The target is the hypervirulence associated protein TUDOR domain-containing protein from Aspergillus.

Target sequence: MTESQIPDSIVREGGTRPYVTPYLDKPKFHVGDQVYVVGPDGNLEGVFLVASVLAPDSCTLSDEYGNPAKGGTAIKVESLVAA

Starting nanobody binder, numbered sequentially: EVQLLESGGGEVQPGGSLRLSCAASGFTVSSNIMSWYRQAPGKQREWVSTIFEPGKTFYAESVKGRFTISRDNAKNTLYLQMSSLRAEDTAVYYCAKLELGGGGSGRYTRVDPYWGQGTLVTVKP

The two are predicted to dock like this:
């Protein structure tokens, strides 16, 4: 799915009326979850561990030894599948 | 033994639609990683789409937004709904059951996909 849906741009910090939301978005993965990354050729990389959850749709990964995976970059949850 | 039987191929005009089916026996489609691949004349077989056990789907960039993988658990059948077909979609389409290799080191890879016989899709120029 290409990026054209509303959620990413719903409320930006730069809007004229700030919001205080009384609820939290539920993340799809949690720290310690085992995942594969699905590549552009359909191959699976893994197993990785979710190292941190940056947003409901992004996280960082570690290898099985705790070292940062993928250079510690933010990984979109849409490319992950539970192991 | 695992058996996969594809059907639903045929000739279609550009912009047309087809639905491919893959009847499976010897295993349960909903409990396995299932994929579609295709092979155009003179080219290597290429990945099209995968559906995982909980239902999450993935697509090759070339088909994203035009193809939809799905399954019918009661019929033990995998589907590929193809729309907005183009000449470059002409290929033999294969259903595959994927088994992941357990290595304990390095990346996991597909080890031994079980292939169907294929079904030909021809999109007229």
């Amino acid at each position: 799915m290409t990026e054209s849906q509303i959620p990413d741009s719903i409320v930006r910090e730069g809007g004229t009326r700030p919001y205080v939301t009384p609820y939290l978005d539920k993340p799809k993965f949690h720290v310690g979850d085992q995942v594969y990354v699905v590549g552009p050729d359909g191959n699976l990389e893994g197993v990785f561990l979710v190292a941190s959850v940056l947003a409901p749709d992004s996280c960082t990964l570690s290898d099985e030894y705790g070292n940062p995976a993928k250079g510690g970059t933010a990984i979109k949850v849409e490319s992950l599948v539970a192991a | 033994e695992v058996q996969l039987l594809e059907s639903g191929g045929g000739e279609v005009q550009p912009g047309g639609s087809l639905r491919l089916s893959c009847a499976a026996s010897g295993f349960t489609v909903s409990s396995n990683i299932m994929s579609w691949y295709r092979q155009a004349p003179g080219k290597q077989r290429e990945w099209v789409s995968t559906i995982f056990e909980p239902g999450k789907t993935f697509y090759a960039e070339s088909v994203k937004g035009r193809f939809t993988i799905s399954r019918d658990n009661a019929k033990n059948t995998l589907y590929l709904q193809m729309s907005s077909l183009r000449a470059e979609d002409t290929a033999v389409y294969y259903c595959a059951k994927l088994e992941l290799g357990g290595g304990g080191s390095g990346r996991y890879t597909r080890v031994d996909p079980y292939w169907g016989q294929g079904t030909l899709v021809t999109v007229k120029p």

The structures and binding effects described here are predictions, not measurements.

## Mutant 1

Does F58Y+R110Y affect how the starting design binds?

Result: It seems to; predicted binding weakens. In the binder, Phe58 of CDR2 rests against target Val38, Ser79 and Val81, while Arg110 of CDR3 has no lasting partner. The mutant cannot be placed reliably. An added hydroxyl may suit the valines poorly, but either substitution could be responsible.

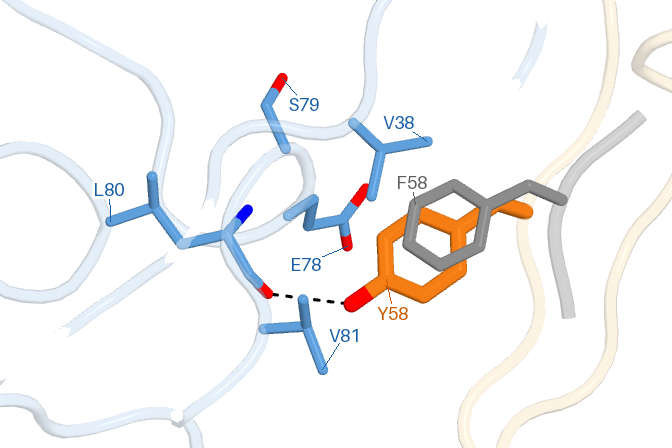
F58Y near target Val38, Ser79 and Val81, with the old side chain gray, the new one orange and target residues blue. Only one of the repeated predictions is pictured each time, with dashes for its possible hydrogen bonds; the discussion ignores those that don't recur across predictions.

## Mutant 2

How does F52N+Y108D affect the thermodynamic favourability of binding?

Result: It is predicted to fall sharply. Binder Phe52 covers target Val38, Leu44 and Val81, and binder Tyr108 forms a backbone-to-backbone hydrogen bond with target Gly46. No clear binding mode survives, plausibly because a small, polar asparagine covers that hydrophobic patch poorly, though Asp108 may contribute.

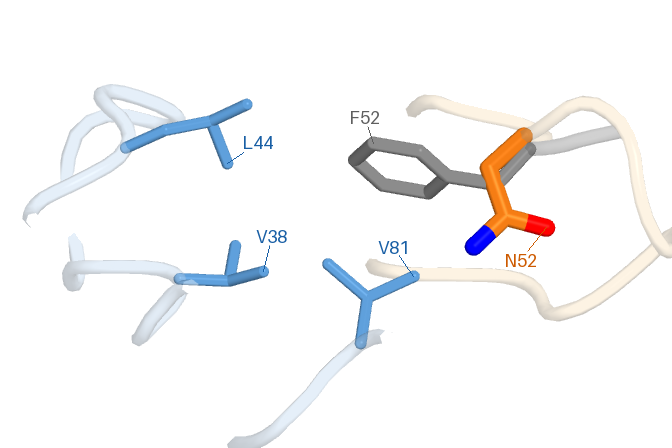
F52N overlaid on the earlier pose, beside target Val38, Leu44 and Val81.

## Mutant 3

How does G104H+R110D compare with the current lead, still the starting design?

Result: It probably matches it. Binder Gly104 only grazes target Glu64, and histidine finds no lasting partner. Neither arginine nor aspartate at 110 engages the target, which may explain why charge reversal is tolerated.

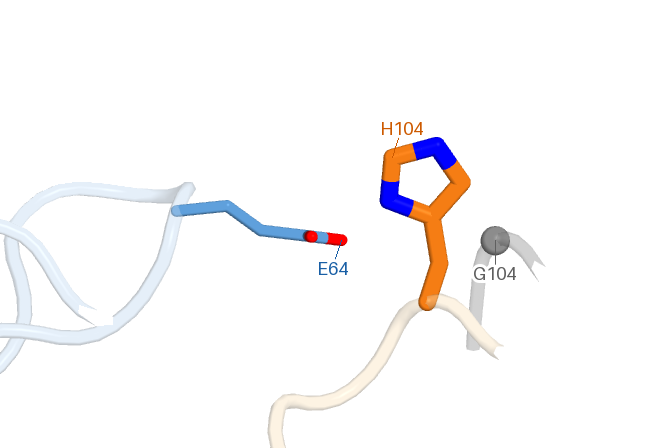
G104H near target Glu64.

## Mutant 4

Does V111S affect binding?

Result: Apparently so; modelled binding weakens. Binder Val111 has no persistent target contact, yet with serine the binder's placement becomes uncertain. The contacts do not explain why.

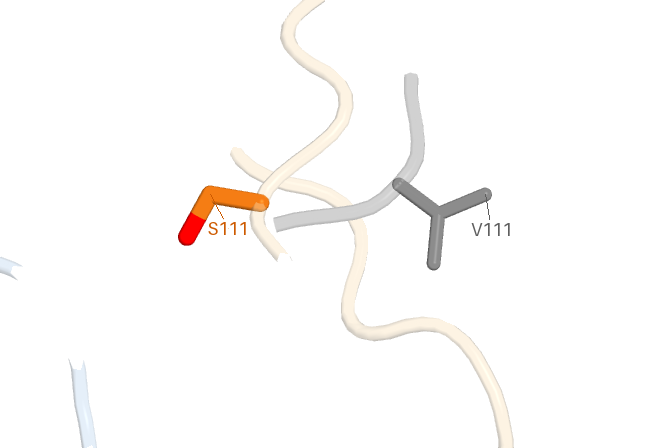
V111S overlaid on the earlier pose, with no target residue close enough to draw.

## Mutant 5

What does G101S+Y108G do to the favourability of binding?

Result: It is predicted to stay about the same. Binder position 101 remains unengaged, and Gly108 only brushes target Gly46, where Tyr108 made its backbone bond. The tyrosine ring therefore seems to contribute little here.

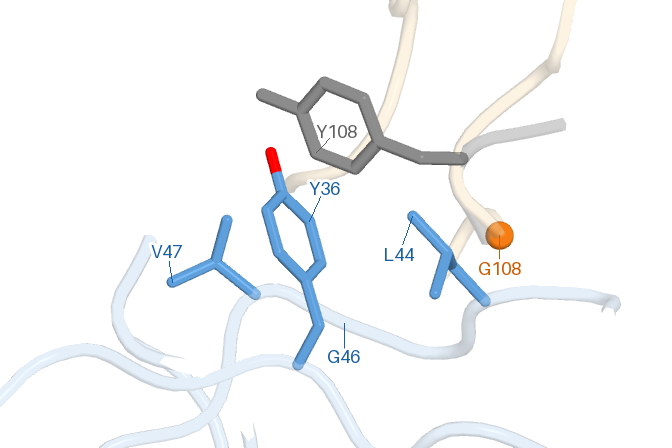
Y108G near target Tyr36, Leu44, Gly46 and Val47.

## Mutant 6

How does R110G fare against the current lead?

Result: It probably performs similarly. Neither residue holds a target contact, suggesting that the binder's arginine is dispensable in this background.

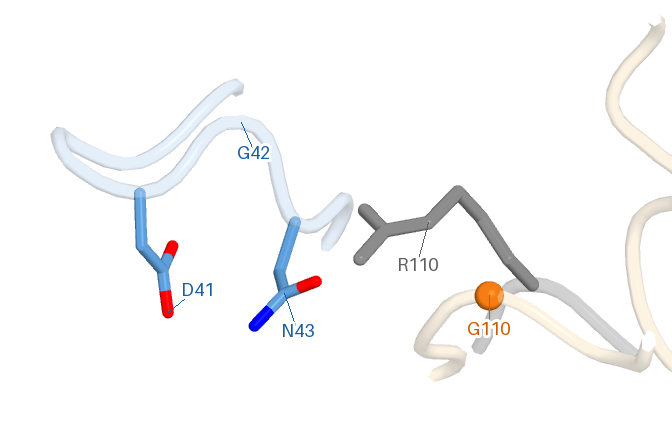
R110G near target Asp41, Gly42 and Asn43.

## Mutant 7

Does P54G change how the binder binds?

Result: It seems to; predicted binding improves, and this mutant becomes the current lead. Neither residue at binder position 54 engages the target, so direct contacts offer no explanation. Flexible glycine may let CDR2 settle more comfortably than rigid proline does.

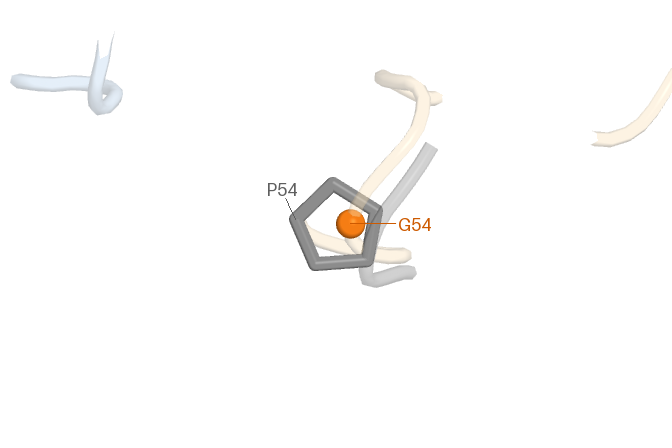
P54G, with no target residue within drawing range.

## Mutant 8

How does the favourability of binding respond to F58M+R110N?

Result: It drops steeply in the prediction. In the current lead, binder Arg110 now lies against target Asn43, hydrogen bonding to it and to the Gly42 backbone. The mutant shortens that side chain, removes the ring covering target Val38, Ser79 and Val81, and has no dependable placement. Either loss could matter.

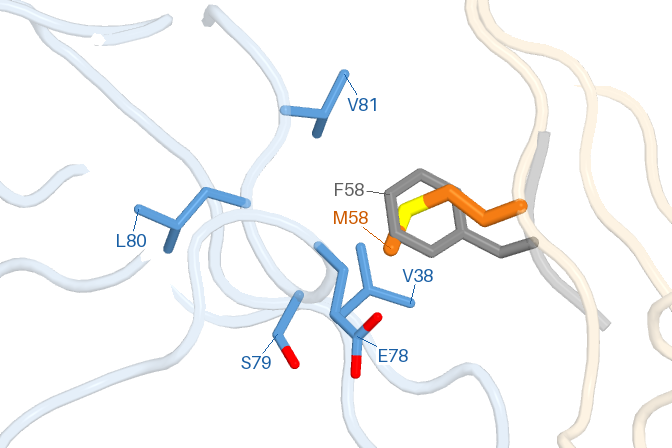
F58M near target Val38, Ser79 and Val81.

## Mutant 9

How does G54S+E99G compare with the current lead?

Result: It probably underperforms by a wide margin. Neither original binder residue holds on to the target, yet the mutant's binding mode is unresolved. Altered loop shape is possible, but the contacts give no answer.

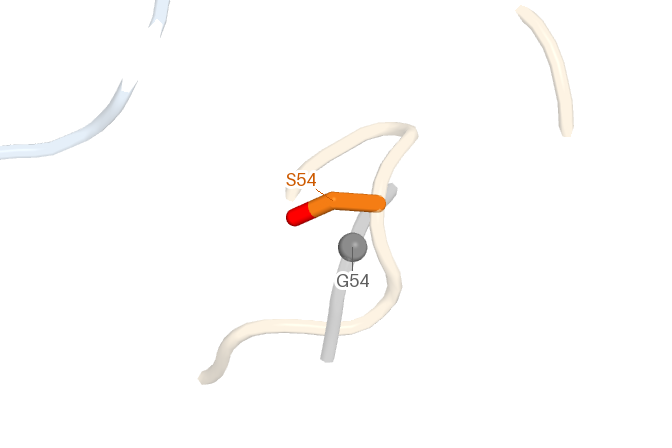
G54S, with no target residue near enough to show.

## Mutant 10

Does G104P+R110I affect binding?

Result: It appears to; predicted binding improves greatly, and both substitutions join the current lead. Binder Ile110 gives up arginine's hydrogen bonds and nestles against target Asn43 and Leu44, the latter a natural partner for a hydrophobic side chain.

Elsewhere, binder Thr109 gains a hydrogen bond to the target's Leu44 backbone, and binder Lys56 and Arg107 reach target Val81 and Phe48, respectively. Binder Tyr108 loses its packing against target Gly46. Pro104 has no lasting contact but may stiffen CDR3, so neither substitution earns sole credit.

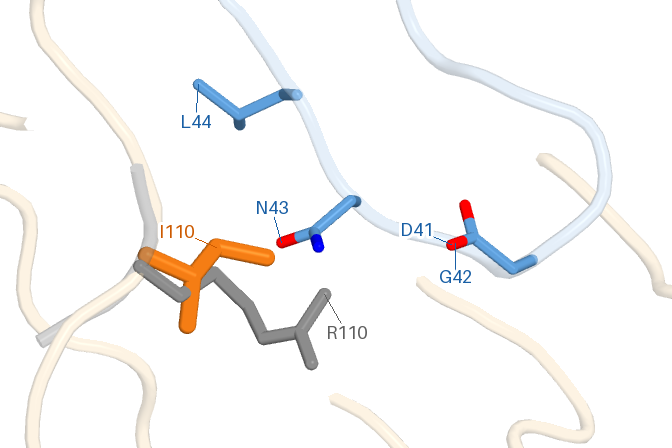
R110I near target Gly42, Asn43 and Leu44.

## Mutant 11

How does L98I+P113A affect the favourability of binding?

Result: It is computed to fall substantially. Neither binder position engages the target before or after. However, binder Arg107 and Ile110 lose their packing against target Glu45 and Asn43, respectively, and binder Thr109 loses its hydrogen bond, suggesting that CDR3 shifts.

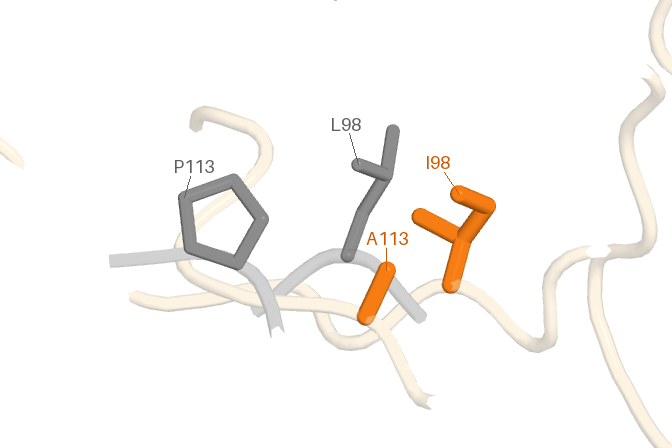
L98I+P113A, with no target residue within drawing range.

## Mutant 12

How does F52H+G55I fare against the current lead?

Result: It probably falls far short. Histidine offers a more polar ring to target Val38, Leu44 and Val81, while isoleucine adds bulk at a previously unengaged CDR2 glycine. Either could explain why no reliable complex emerges.

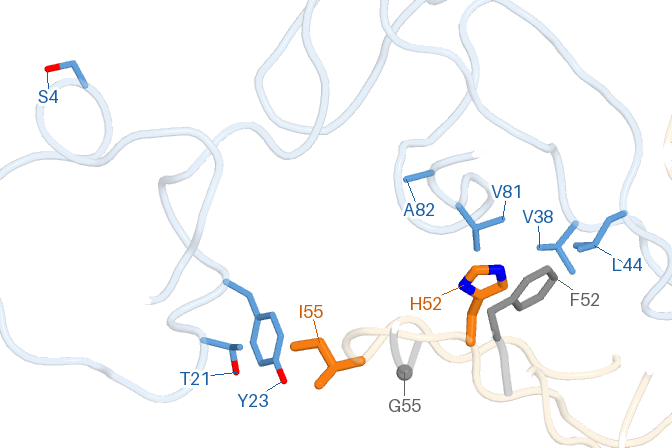
F52H+G55I with target residues including Tyr23, Val38, Leu44 and Val81.

## Mutant 13

Does F52Y alone affect binding?

Result: It seems to; predicted binding weakens severely. One added hydroxyl leaves the binder without a well-defined placement. The patch formed by target Val38, Leu44 and Val81 probably lacks room or a hydrogen-bonding partner for it.

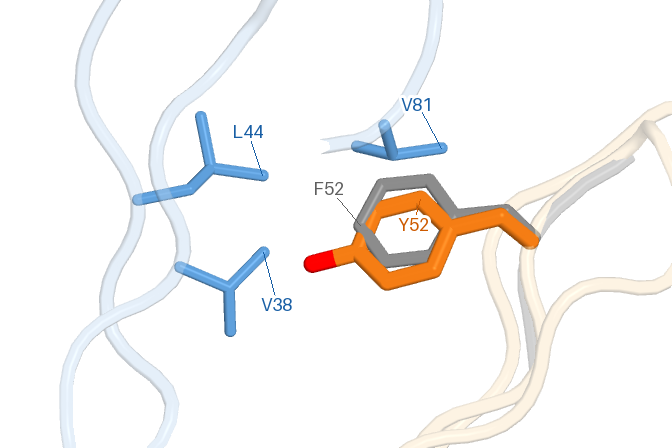
F52Y overlaid on the earlier pose, beside target Val38, Leu44 and Val81.

## Mutant 14

What does L98I alone do to the favourability of binding?

Result: It falls sharply in the model, even without P113A. Binder position 98 stays unengaged, but binder Arg107 again loses its packing against target Glu45, and binder Thr109 its bond to target Leu44. Isoleucine branches closer to the backbone than leucine and may distort the base of CDR3.

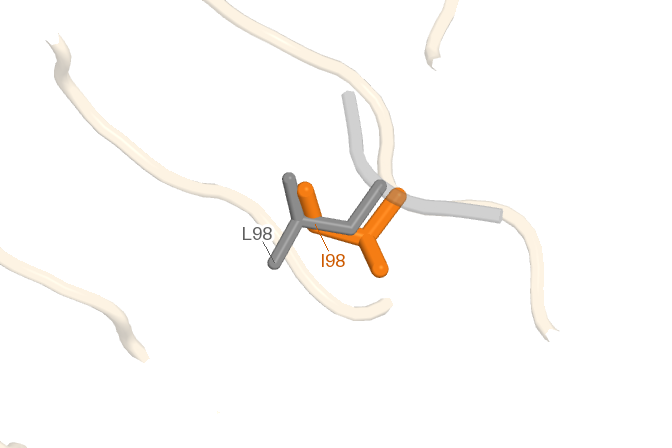
L98I, with no target residue close enough to draw.

## Mutant 15

How does F52R+I110V compare with the current lead?

Result: It probably does much worse. Arginine brings a charge to the target's hydrophobic patch, and valine offers less surface than isoleucine to target Asn43 and Leu44. The binding mode becomes uncertain, and the two effects cannot be separated.

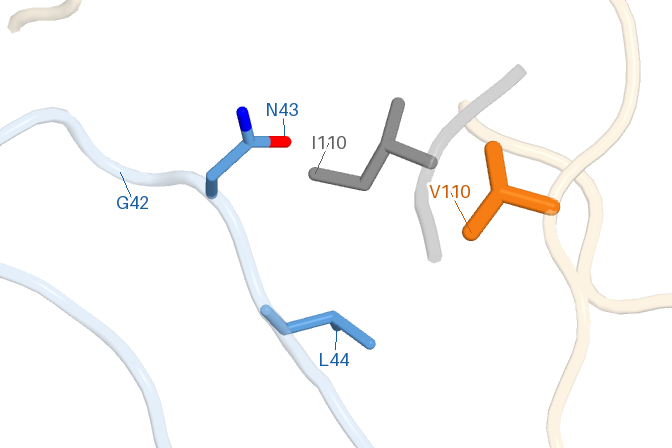
I110V overlaid on the earlier pose, beside target Gly42, Asn43 and Leu44.

## Mutant 16

Does G102R+V111S change binding?

Result: Apparently so; predicted binding improves, making this the current lead. Neither binder position holds a target contact before or after, leaving the gain unexplained. V111S alone was unfavourable in the starting design, so either Arg102 or the intervening substitutions may account for the difference.

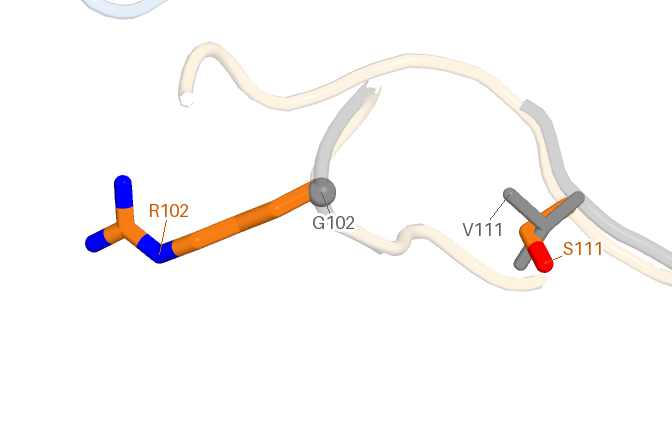
G102R+V111S, with no target residue near enough to show.

## Mutant 17

How does the favourability of binding respond to L98I+R107G?

Result: It is predicted to drop steeply. Binder Arg107 lies against target Glu45 and Phe48, forms a salt bridge with Glu45 and hydrogen bonds to the Val47 backbone. Glycine loses all this and merely skims target Gly46. That looks costly, but L98I alone already caused a large drop.

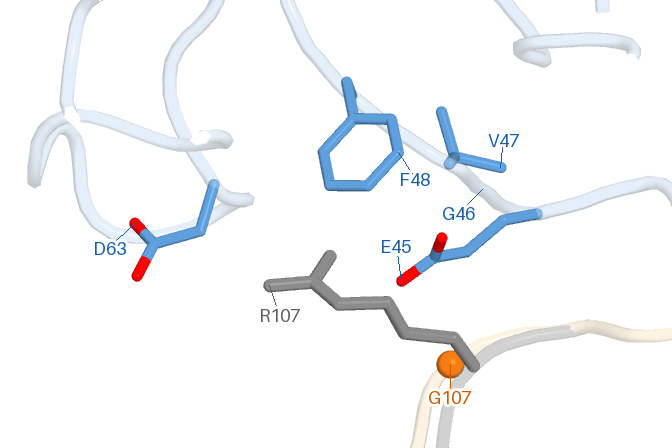
R107G near target Glu45, Gly46, Val47 and Phe48.

## Mutant 18

How does F52L+R107Q fare against the current lead?

Result: It probably underperforms greatly. Leucine is hydrophobic but offers no flat ring to target Val38, Leu44 and Val81, while neutral glutamine cannot form the salt bridge with target Glu45. Either change could underlie the binder's uncertain placement.

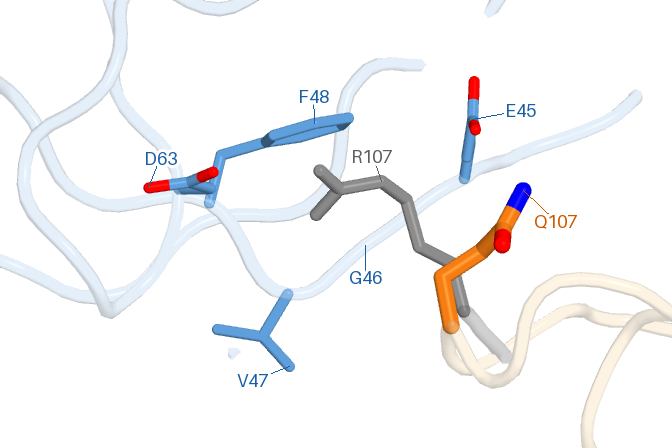
R107Q overlaid on the earlier pose, beside target Glu45, Val47 and Phe48.

## What this target wants

The best design is mutant 16, which carries P54G+G102R+G104P+R110I+V111S and is predicted to bind far better than the start, with a confidently modelled interface.

Final sequence: EVQLLESGGGEVQPGGSLRLSCAASGFTVSSNIMSWYRQAPGKQREWVSTIFEGGKTFYAESVKGRFTISRDNAKNTLYLQMSSLRAEDTAVYYCAKLELGRGPSGRYTISDPYWGQGTLVTVKP

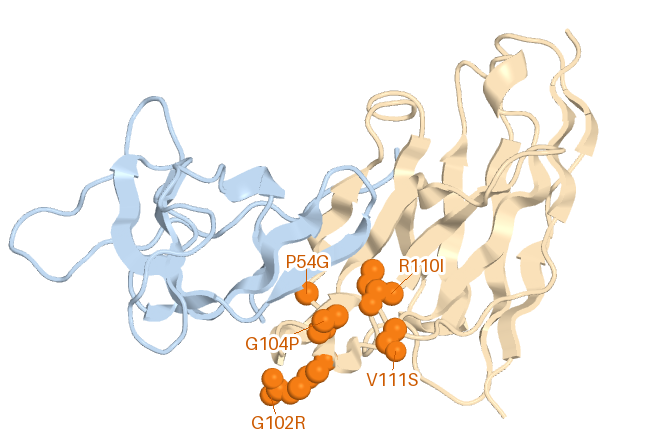
The final complex, with the target pale blue, the binder pale orange and side chains that differ from the start as orange spheres.

The predictions favour nonpolar rings, binder Phe52 and Phe58, over the target's Val38, Leu44 and Val81 patch. Around them, binder Trp47 covers target Pro40 to Gly42, binder Leu100 meets target Tyr36 and Leu44, and binder Lys56 bonds to the backbone of target Val77 and Leu80. These three binder positions were never varied.

In CDR3, the favoured arrangement has positively charged Arg107 beside target Glu45 and hydrophobic Ile110, introduced together with Pro104, against target Asn43 and Leu44. Binder Tyr108 and Thr109 hydrogen bond to the target backbone at Gly46 and Leu44.

Away from direct contact, the predictions favour binder Gly54 and Leu98, possibly for loop shape. They argue most directly against tyrosine at 52 and isoleucine at 98 and, through paired substitutions only, against other replacements of Phe52, Phe58 or Arg107.